# Reading mutations in a minibinder for a MarR-family regulator

Target, a MarR-family DNA-binding transcriptional regulator from Balneolaceae: MSTATATATDQNIWQELRDNICETEVWLRTTLKDFLEEYGITQQQFNILRILRDANNEPMSTKEIKAKMIDKNSDASRLVDRLVDKELVRKRQSPEDGRLIQVFINYEGIKLLAKIDDKLHELDDQFELLSEDEAEQLNALLEKVRV

Starting binder, 65 residues: SEEEEEDDIEEERALVKIFYKLQKLKRNGEKVSDEEREKAKKLIQLGENNPKFAEIIEDIRKKLQ

A model of the two together, with the target as the first chain:
């Protein structure tokens, strides 16, 4: 087995697979962080904005937001508070149940997502080194190992 | 007041929904339907005297042209 990034001393193919997945995840996280720095938000804040937009801006609780995040260990309530501080989302007490908090994206938030979307294809450039068939196979393989 | 704040929140939420819908149609090269156009016009009329919404309303008007 030979790759541009292969570790020379590792002979266990399953350990190599684990290391490559971890290294790829770190690379992707760093790439997204660098891309989003221009827009003044973190990857997790960006993900919350997308969740709210994709829900067609129907009110969402922090529990509902957390359920849709990739990182289930994230502190959705704290992330939402940061977004409120940045004036990108609103939160309020639910009119039906004042103990519940509702979150939704505001105009500045949806405008920021639009600017990001205009350049988001730049992140795809590196994945487009794979053919569509290769990307499809990789997705299937990654899903297979997470069962 | 608490009632005015709640009304502003719901009005902003509706304006953001239609803004995103129109933006999606434009990006997909799709036409704005008569129903979508009328909904947007009604939301504009409801919010046009509120200076808080002046910018989003102008953006929606541009997307209707």
């Amino acid at each position: 087995m030979s790759t541009a990034t292969a570790t020379a001393t590792d002979q266990n193919i399953w350990q190599e697979l684990r290391d490559n997945i971890c290294e790829t995840e770190v690379w992707l996280r760093t790439t997204l962080k660098d891309f989003l720095e221009e827009y003044g938000i973190t990857q997790q804040q960006f993900n919350i904005l997308r969740i709210l937009r994709d829900a067609n801006n129907e009110p969402m609780s922090t529990k509902e937001i957390k359920a849709k995040m990739i990182d289930k260990n994230s502190d959705a309530s704290r992330l939402v508070d940061r977004l409120v501080d940045k004036e990108l989302v609103r939160k309020r007490q639910s009119p039906e149940d004042g103990r519940l908090i509702q979150v939704f994206i505001n105009y500045e938030g949806i405008k920021l997502l639009a600017k990001i979307d205009d350049k988001l294809h730049e992140l795809d450039d590196q994945f487009e080194l794979l053919s569509e068939d290769e990307a499809e196979q990789l997705n299937a393989l990654l899903e297979k190992v997470r069962v | 007041s608490e009632e005015e704040e709640e009304d502003d929140i719901e009005e902003e939420r509706a304006l953001v929904k239609i803004f995103y819908k129109l933006q999606k149609l434009k990006r997909n090269g799709e036409k704005v339907s008569d129903e979508e156009r009328e909904k947007a016009k009604k939301l504009i009329q409801l919010g046009e005297n509120n200076p808080k919404f002046a910018e989003i309303i102008e953006d929606i008007r541009k997307k209707l042209q």

The site spans the target's Arg53 to Pro59, strand residues Arg90, Arg92 and Phe104, and the stretch from Ile105 to Asp118. The binder faces it with helices 1 and 3. Every structure and effect here is predicted, and none is measured. Each mutant is made from, and compared with, the best binder so far, called the parent sequence.

## 1. E12M

Q: How would binding shift if the binder took on E12M?

A: It is predicted to weaken sharply. The binder's Glu12 forms a salt bridge with target Arg90, rests against Asn106 and hydrogen-bonds to the Tyr107 backbone. Uncharged methionine only grazes the last two, and losing the polar links probably explains the drop.

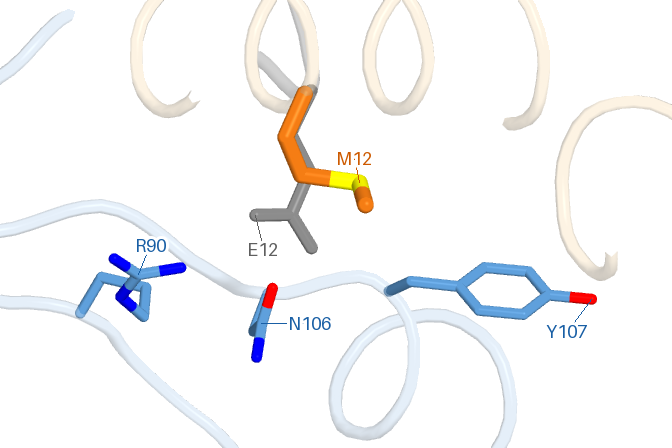
E12M near target Arg90, Asn106 and Tyr107, with the old side chain gray, the new one orange and target residues blue. The close-ups each come from a single predicted structure, whose polar contacts are dashed; some don't hold up in repeat predictions, and the text doesn't count them.

## 2. R13Q

Q: Briefly: R13Q and binding?

A: The prediction is that it impairs binding. Glutamine keeps arginine's hydrogen bond to the target's Asn57 backbone and its contact with Phe104. It gives up the Glu58 salt bridge and the packing against Asn57 and Pro59, so poorer coverage of this loop may be the cost.

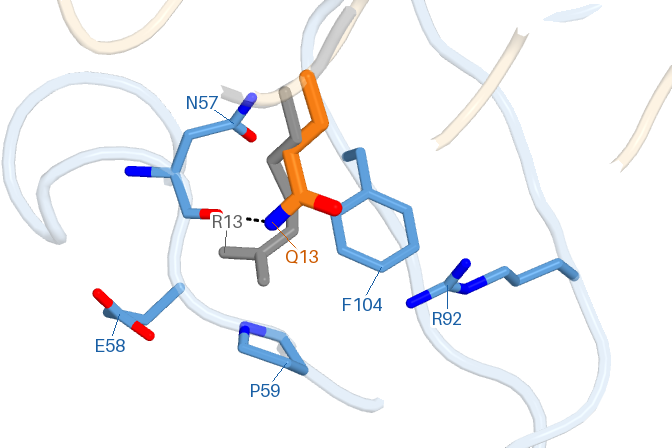
R13Q beside target Asn57, Glu58, Pro59, Arg92 and Phe104.

## 3. E10W

Q: How would E10W change the binder's engagement with the target?

A: It weakens modelled engagement. Tryptophan lies against target Pro59 and Arg92 but cannot replace glutamate's salt bridge to Arg92, and the binder's Ile9 loses touch with that arginine. A nearby acid seems to suit Arg92 better than a large ring.

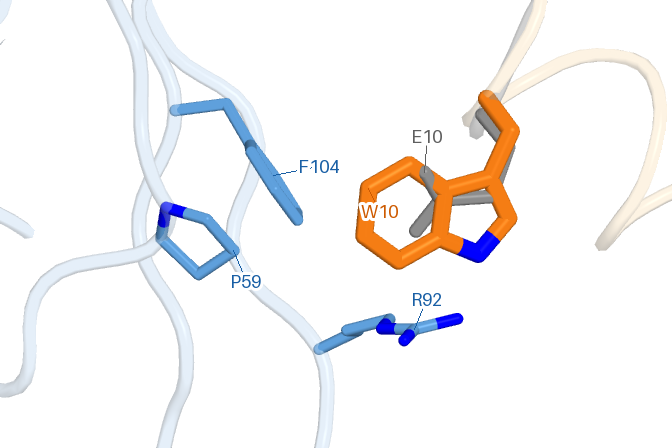
E10W with target Pro59, Arg92 and Phe104.

## 4. E6A

Q: How would binding shift with E6A?

A: It would probably not shift, and the parent sequence stays. Alanine drops a salt bridge to target Arg92 and makes no lasting contact. The binder's Glu10 pairs with the same arginine, which may make Glu6 dispensable.

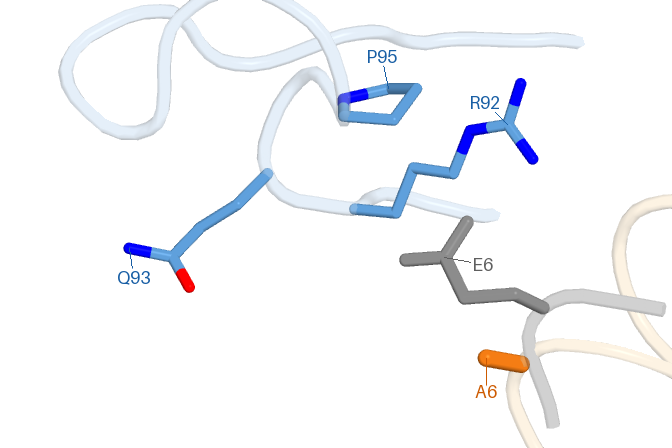
E6A near target Arg92, Gln93 and Pro95.

## 5. V16K

Q: Briefly: V16K and binding?

A: It is predicted to impair binding severely. The binder's Val16 nestles against target Asn106, Tyr107 and Ile110. With lysine, the model finds no reliable arrangement for the complex, perhaps because a long, charged side chain cannot fit this snug spot.

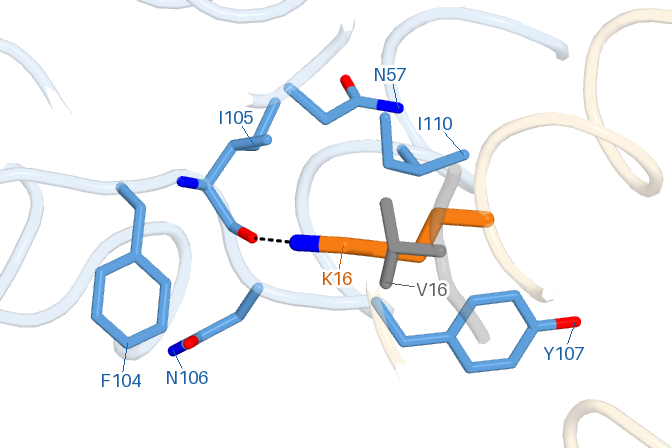
V16K among target Asn106, Tyr107, Ile110 and their neighbors.

## 6. E12S and R13I

Q: How would E12S with R13I change engagement?

A: The pair weakens predicted engagement. Ser12 loses the salt bridge to target Arg90 and merely brushes Phe104 and Asn106. Ile13 touches Phe104 but none of the loop that arginine reached. This mutant alone cannot divide the blame between them.

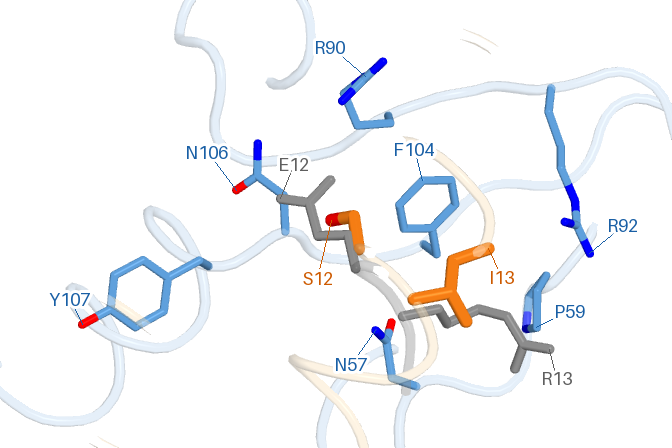
E12S and R13I with target Asn57, Pro59, Arg90, Phe104 and Asn106.

## 7. V16L

Q: How would binding shift if the binder took on V16L?

A: It would likely weaken greatly, and no dependable bound structure emerges. Leucine is hydrophobic like valine, but longer by one carbon. The space beside target Asn106, Tyr107 and Ile110 therefore appears sensitive to size and shape even without a charge.

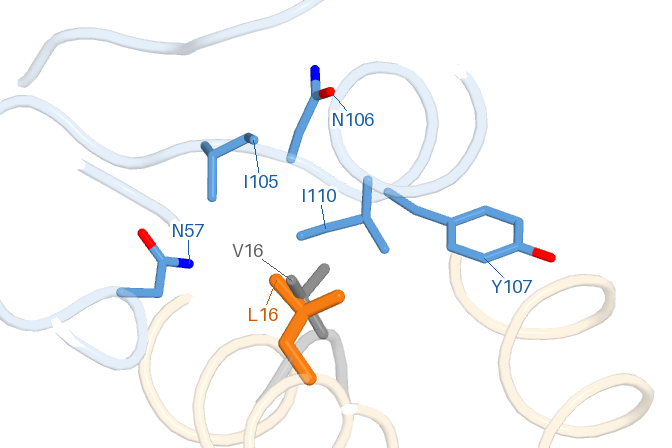
V16L beside target Asn106, Tyr107 and Ile110.

## 8. K17R and Y20W

Q: Briefly: K17R with Y20W, and binding?

A: Together they improve predicted binding, and this mutant becomes the parent sequence. Arg17 keeps lysine's contact with target Asn56 and salt bridge to Glu58, adding a hydrogen bond to the Asn56 backbone. Trp20 lays a broader ring against Arg53 and Ile110, the target residues tyrosine touched. The binder's Phe19 also reaches target Ala114. Either mutation, or both, could supply the gain.

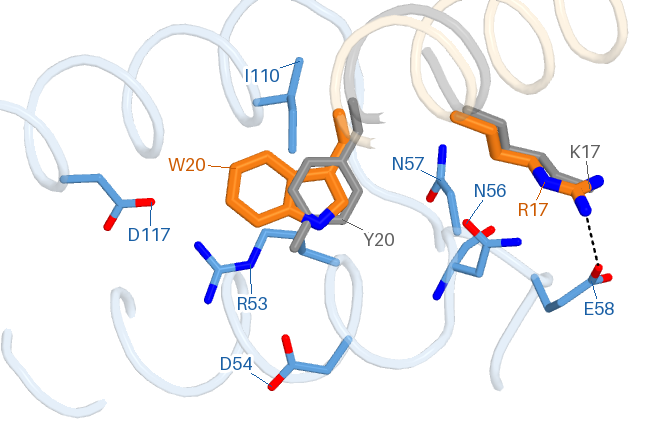
K17R and Y20W with target Arg53, Asn56, Glu58 and Ile110.

## 9. F19W

Q: How would F19W change engagement?

A: It strengthens modelled engagement and is carried forward. Tryptophan retains phenylalanine's contacts with target Tyr107, Ile110 and Ala114 and extends to Lys111. Covering more of this helix apparently outweighs the loss of the hydrogen bond from binder Glu12 to the Tyr107 backbone.

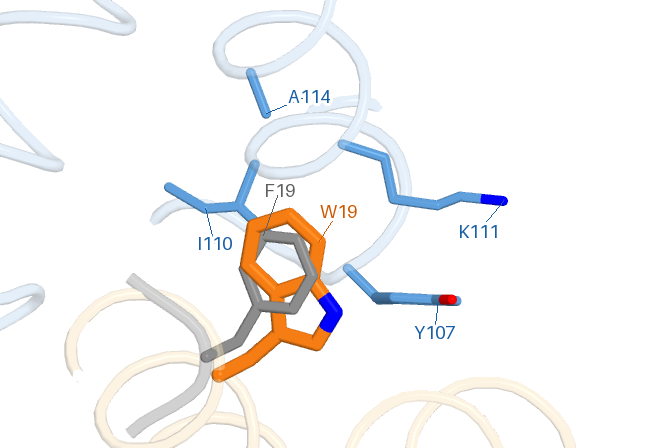
F19W against target Tyr107, Ile110, Lys111 and Ala114.

## 10. R27H

Q: How would binding shift with R27H?

A: It would probably stay about the same, so Arg27 remains. Arginine forms salt bridges with target Asp117 and Asp118, whereas histidine holds no stable contact. Those bridges may add little because they lie at the edge of the interface, where water competes.

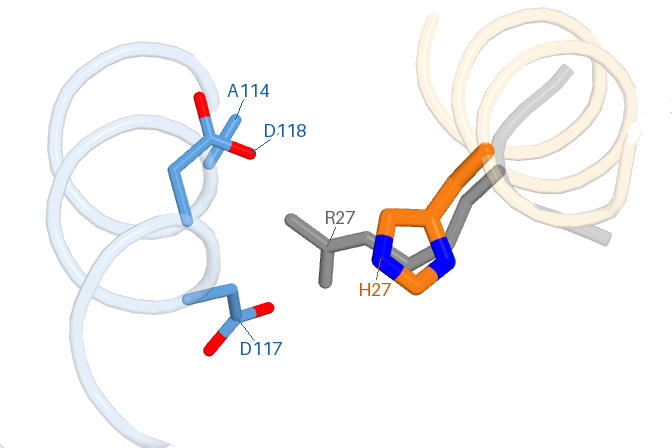
R27H near target Ala114, Asp117 and Asp118.

## 11. V16E

Q: Briefly: V16E and binding?

A: A severe impairment is predicted, with no trustworthy placement of the binder. Glutamate brings extra length and a charge to valine's seat against target Asn106, Tyr107 and Ile110. As with lysine and leucine, crowding is a plausible cause.

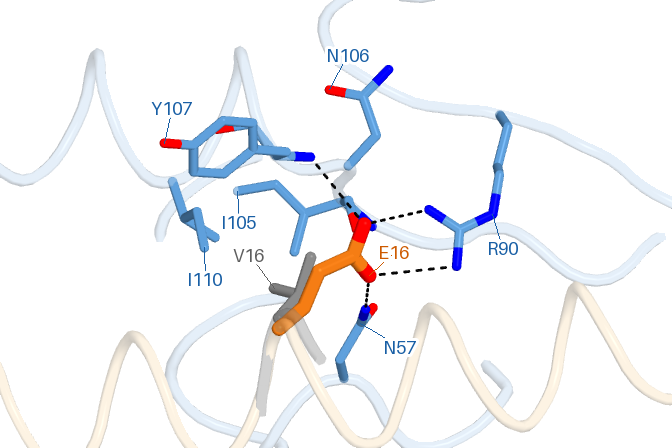
V16E among target Asn106, Tyr107, Ile110 and nearby residues.

## 12. I9D

Q: How would I9D change engagement?

A: It leaves predicted engagement essentially unchanged and is not kept. Aspartate preserves isoleucine's contacts with target Arg92 and Phe104 and adds salt bridges to Arg90 and Arg92. However, the binder's Glu6 and Glu10 lose their bridges to Arg92, so the gains and losses may cancel.

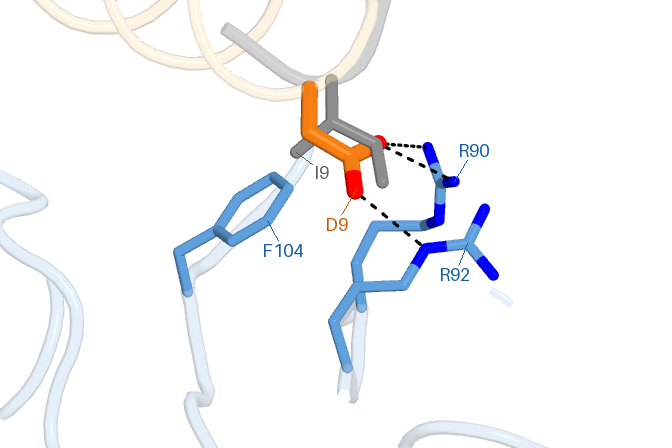
I9D with target Arg90, Arg92 and Phe104.

## 13. E12V

Q: How would binding shift if the binder took on E12V?

A: It would likely weaken a great deal. Valine loses the salt bridge to target Arg90 and the contact with Asn106, and scarcely reaches Phe104. Contacts made by binder Glu6, Arg17 and Gln23 also lapse, suggesting that Glu12 helps seat the whole helix.

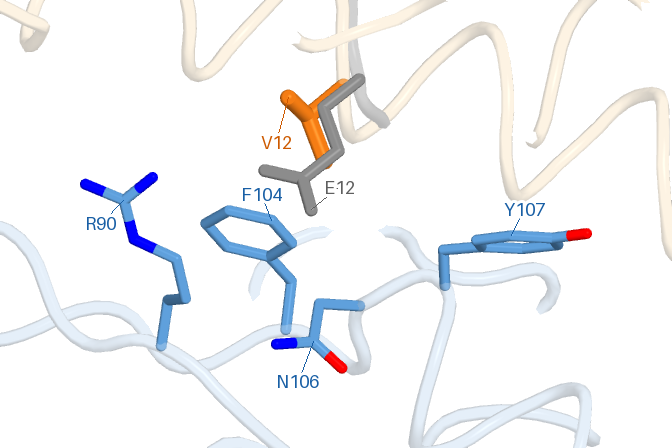
E12V near target Arg90, Phe104, Asn106 and Tyr107.

## 14. E12R and E55Q

Q: Briefly: E12R with E55Q, and binding?

A: The pair is predicted to impair it severely, leaving no credible bound structure. Arg12 would put a positive charge near target Arg90, and Gln55 removes the charge that paired with target Lys111. Repulsion at position 12 is plausible, but the two effects are not separated.

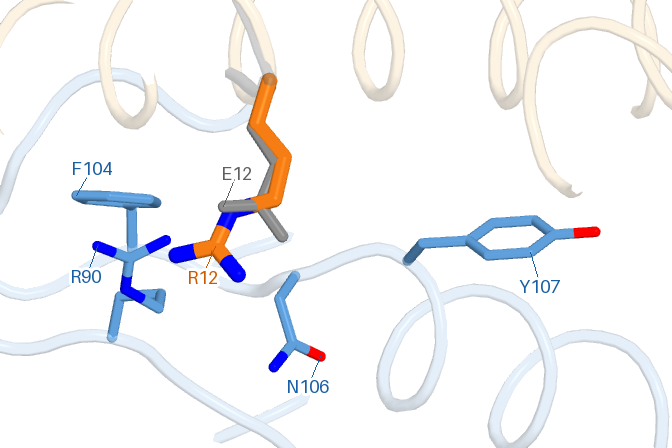
E12R laid onto the parent sequence's pose, with target Arg90, Phe104, Asn106 and Tyr107.

## 15. I9T and I56V

Q: How would I9T with I56V change engagement?

A: They weaken computed engagement. Thr9 still meets target Arg92 and Phe104, and the binder's Val56 still meets target Tyr107, though both side chains are smaller. Elsewhere a few contacts lapse, and binder Lys52 comes near the like-charged target Arg90. The contacts do not single out either mutation.

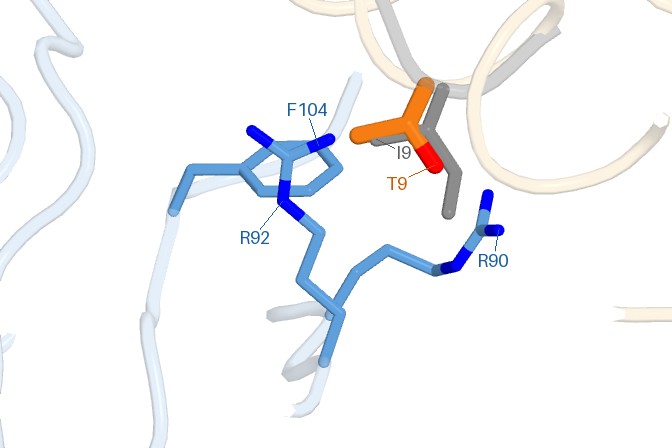
I9T beside target Arg90, Arg92 and Phe104.

## 16. E12Q and E55R

Q: How would binding shift with E12Q and E55R?

A: It would likely weaken. Gln12 keeps the contact with target Asn106 but loses the Arg90 salt bridge. Arg55 stays against target Tyr107 and swaps charge partners, now attracting Glu108 and repelling Lys111. The missing Arg90 bridge fits earlier results, though position 55 may contribute.

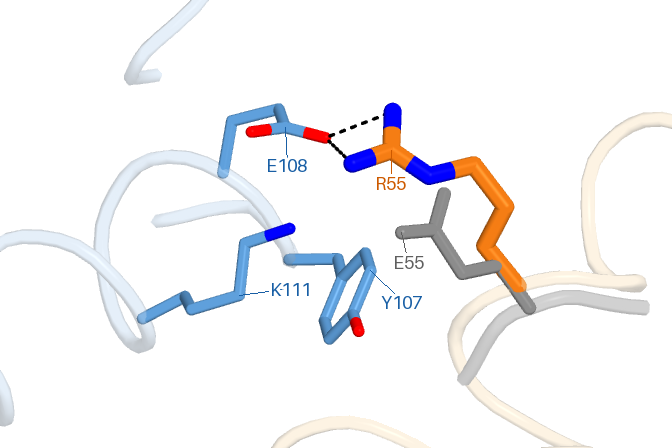
E55R with target Tyr107, Glu108 and Lys111.

## 17. R13I

Q: Briefly: R13I and binding?

A: It improves predicted binding and joins the parent sequence. Isoleucine gives up the salt bridge to target Glu58 and the Asn57 backbone hydrogen bond, but keeps the packing against Asn57, Pro59 and Phe104. It also removes a positive charge near target Arg92.

Nonpolar coverage without that repulsion may be what this patch prefers. Gln13 lacked the loop packing, as did Ile13 when paired with E12S in an earlier parent sequence. A mutation from an unsuccessful pair can be worth testing alone.

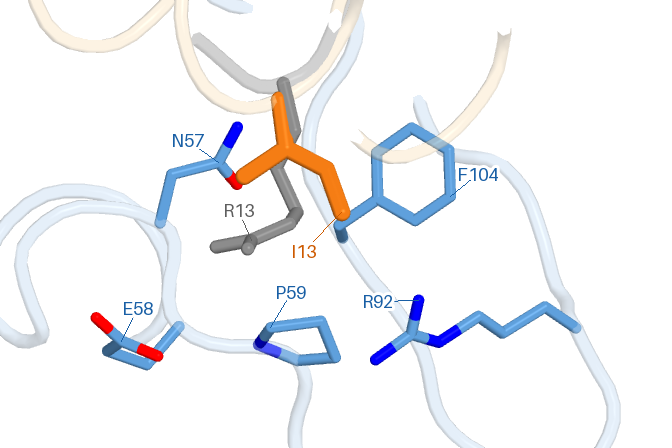
R13I against target Asn57, Glu58, Pro59, Arg92 and Phe104.

## 18. E12N

Q: How would E12N change engagement?

A: It weakens modelled engagement. In this parent sequence, Glu12 touches target Phe104 and pairs with Arg90. Asparagine keeps only the Phe104 contact, suggesting that polarity cannot stand in for the negative charge.

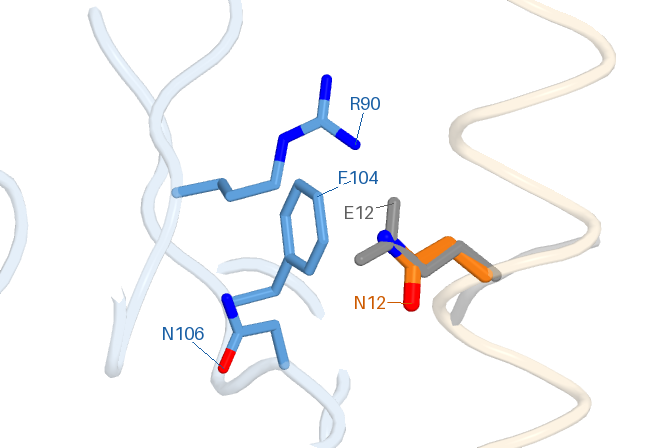
E12N near target Arg90, Phe104 and Asn106.

## 19. V16A

Q: How would binding shift if the binder took on V16A?

A: It would likely weaken. Valine sits against target Asn106 and Ile110, while alanine only skims Asn57, Ile105 and Ile110. Alanine probably underfills the space, a milder problem than the larger side chains caused.

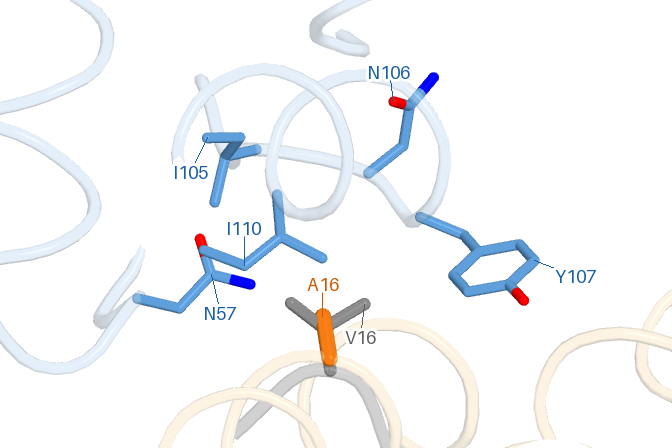
V16A with target Asn57, Ile105, Asn106, Tyr107 and Ile110.

## The best design and what the target wants

The best design carries R13I, K17R, F19W and Y20W. Its interface is modelled with confidence, and it is predicted to bind far better than the starting binder.

Final sequence: SEEEEEDDIEEEIALVRIWWKLQKLKRNGEKVSDEEREKAKKLIQLGENNPKFAEIIEDIRKKLQ

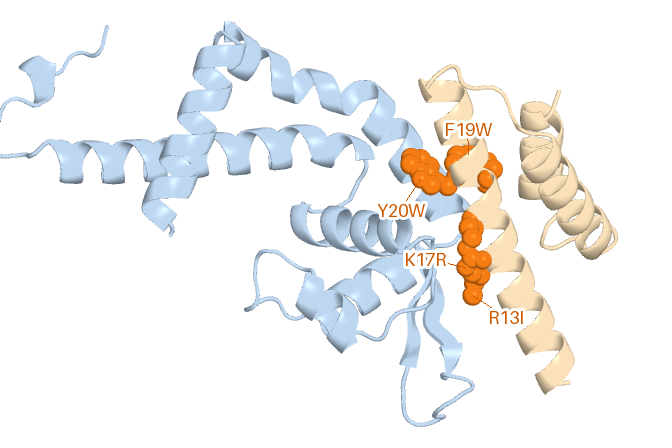
The final complex, with the target pale blue, the binder pale orange and side chains that differ from the start as orange spheres.

The predictions favor two anchors on the binder's first helix: Glu12, pairing with target Arg90, and Val16, fitting closely against target Asn106 and Ile110. Around them, they favor nonpolar Ile13 over the target's Pro59 and Phe104, and broad Trp19 along its helix from Tyr107 to Ala114. Arg17 at the target's Asn56 and Glu58, and Trp20 at its Arg53 and Ile110, are favored as a pair.

Target Arg92 seems to want an acid nearby, supplied by binder Glu10. The binder's Glu55, Ile56 and Asp59 meet target Tyr107, but their separate worth is untested. Binder positions 6 and 27 each tolerate a lost salt bridge, and position 9 accepts aspartate.

The predictions argue against tryptophan at binder position 10, glutamine at 13 and, above all, removing the acid at 12 or placing anything larger or smaller than valine at 16.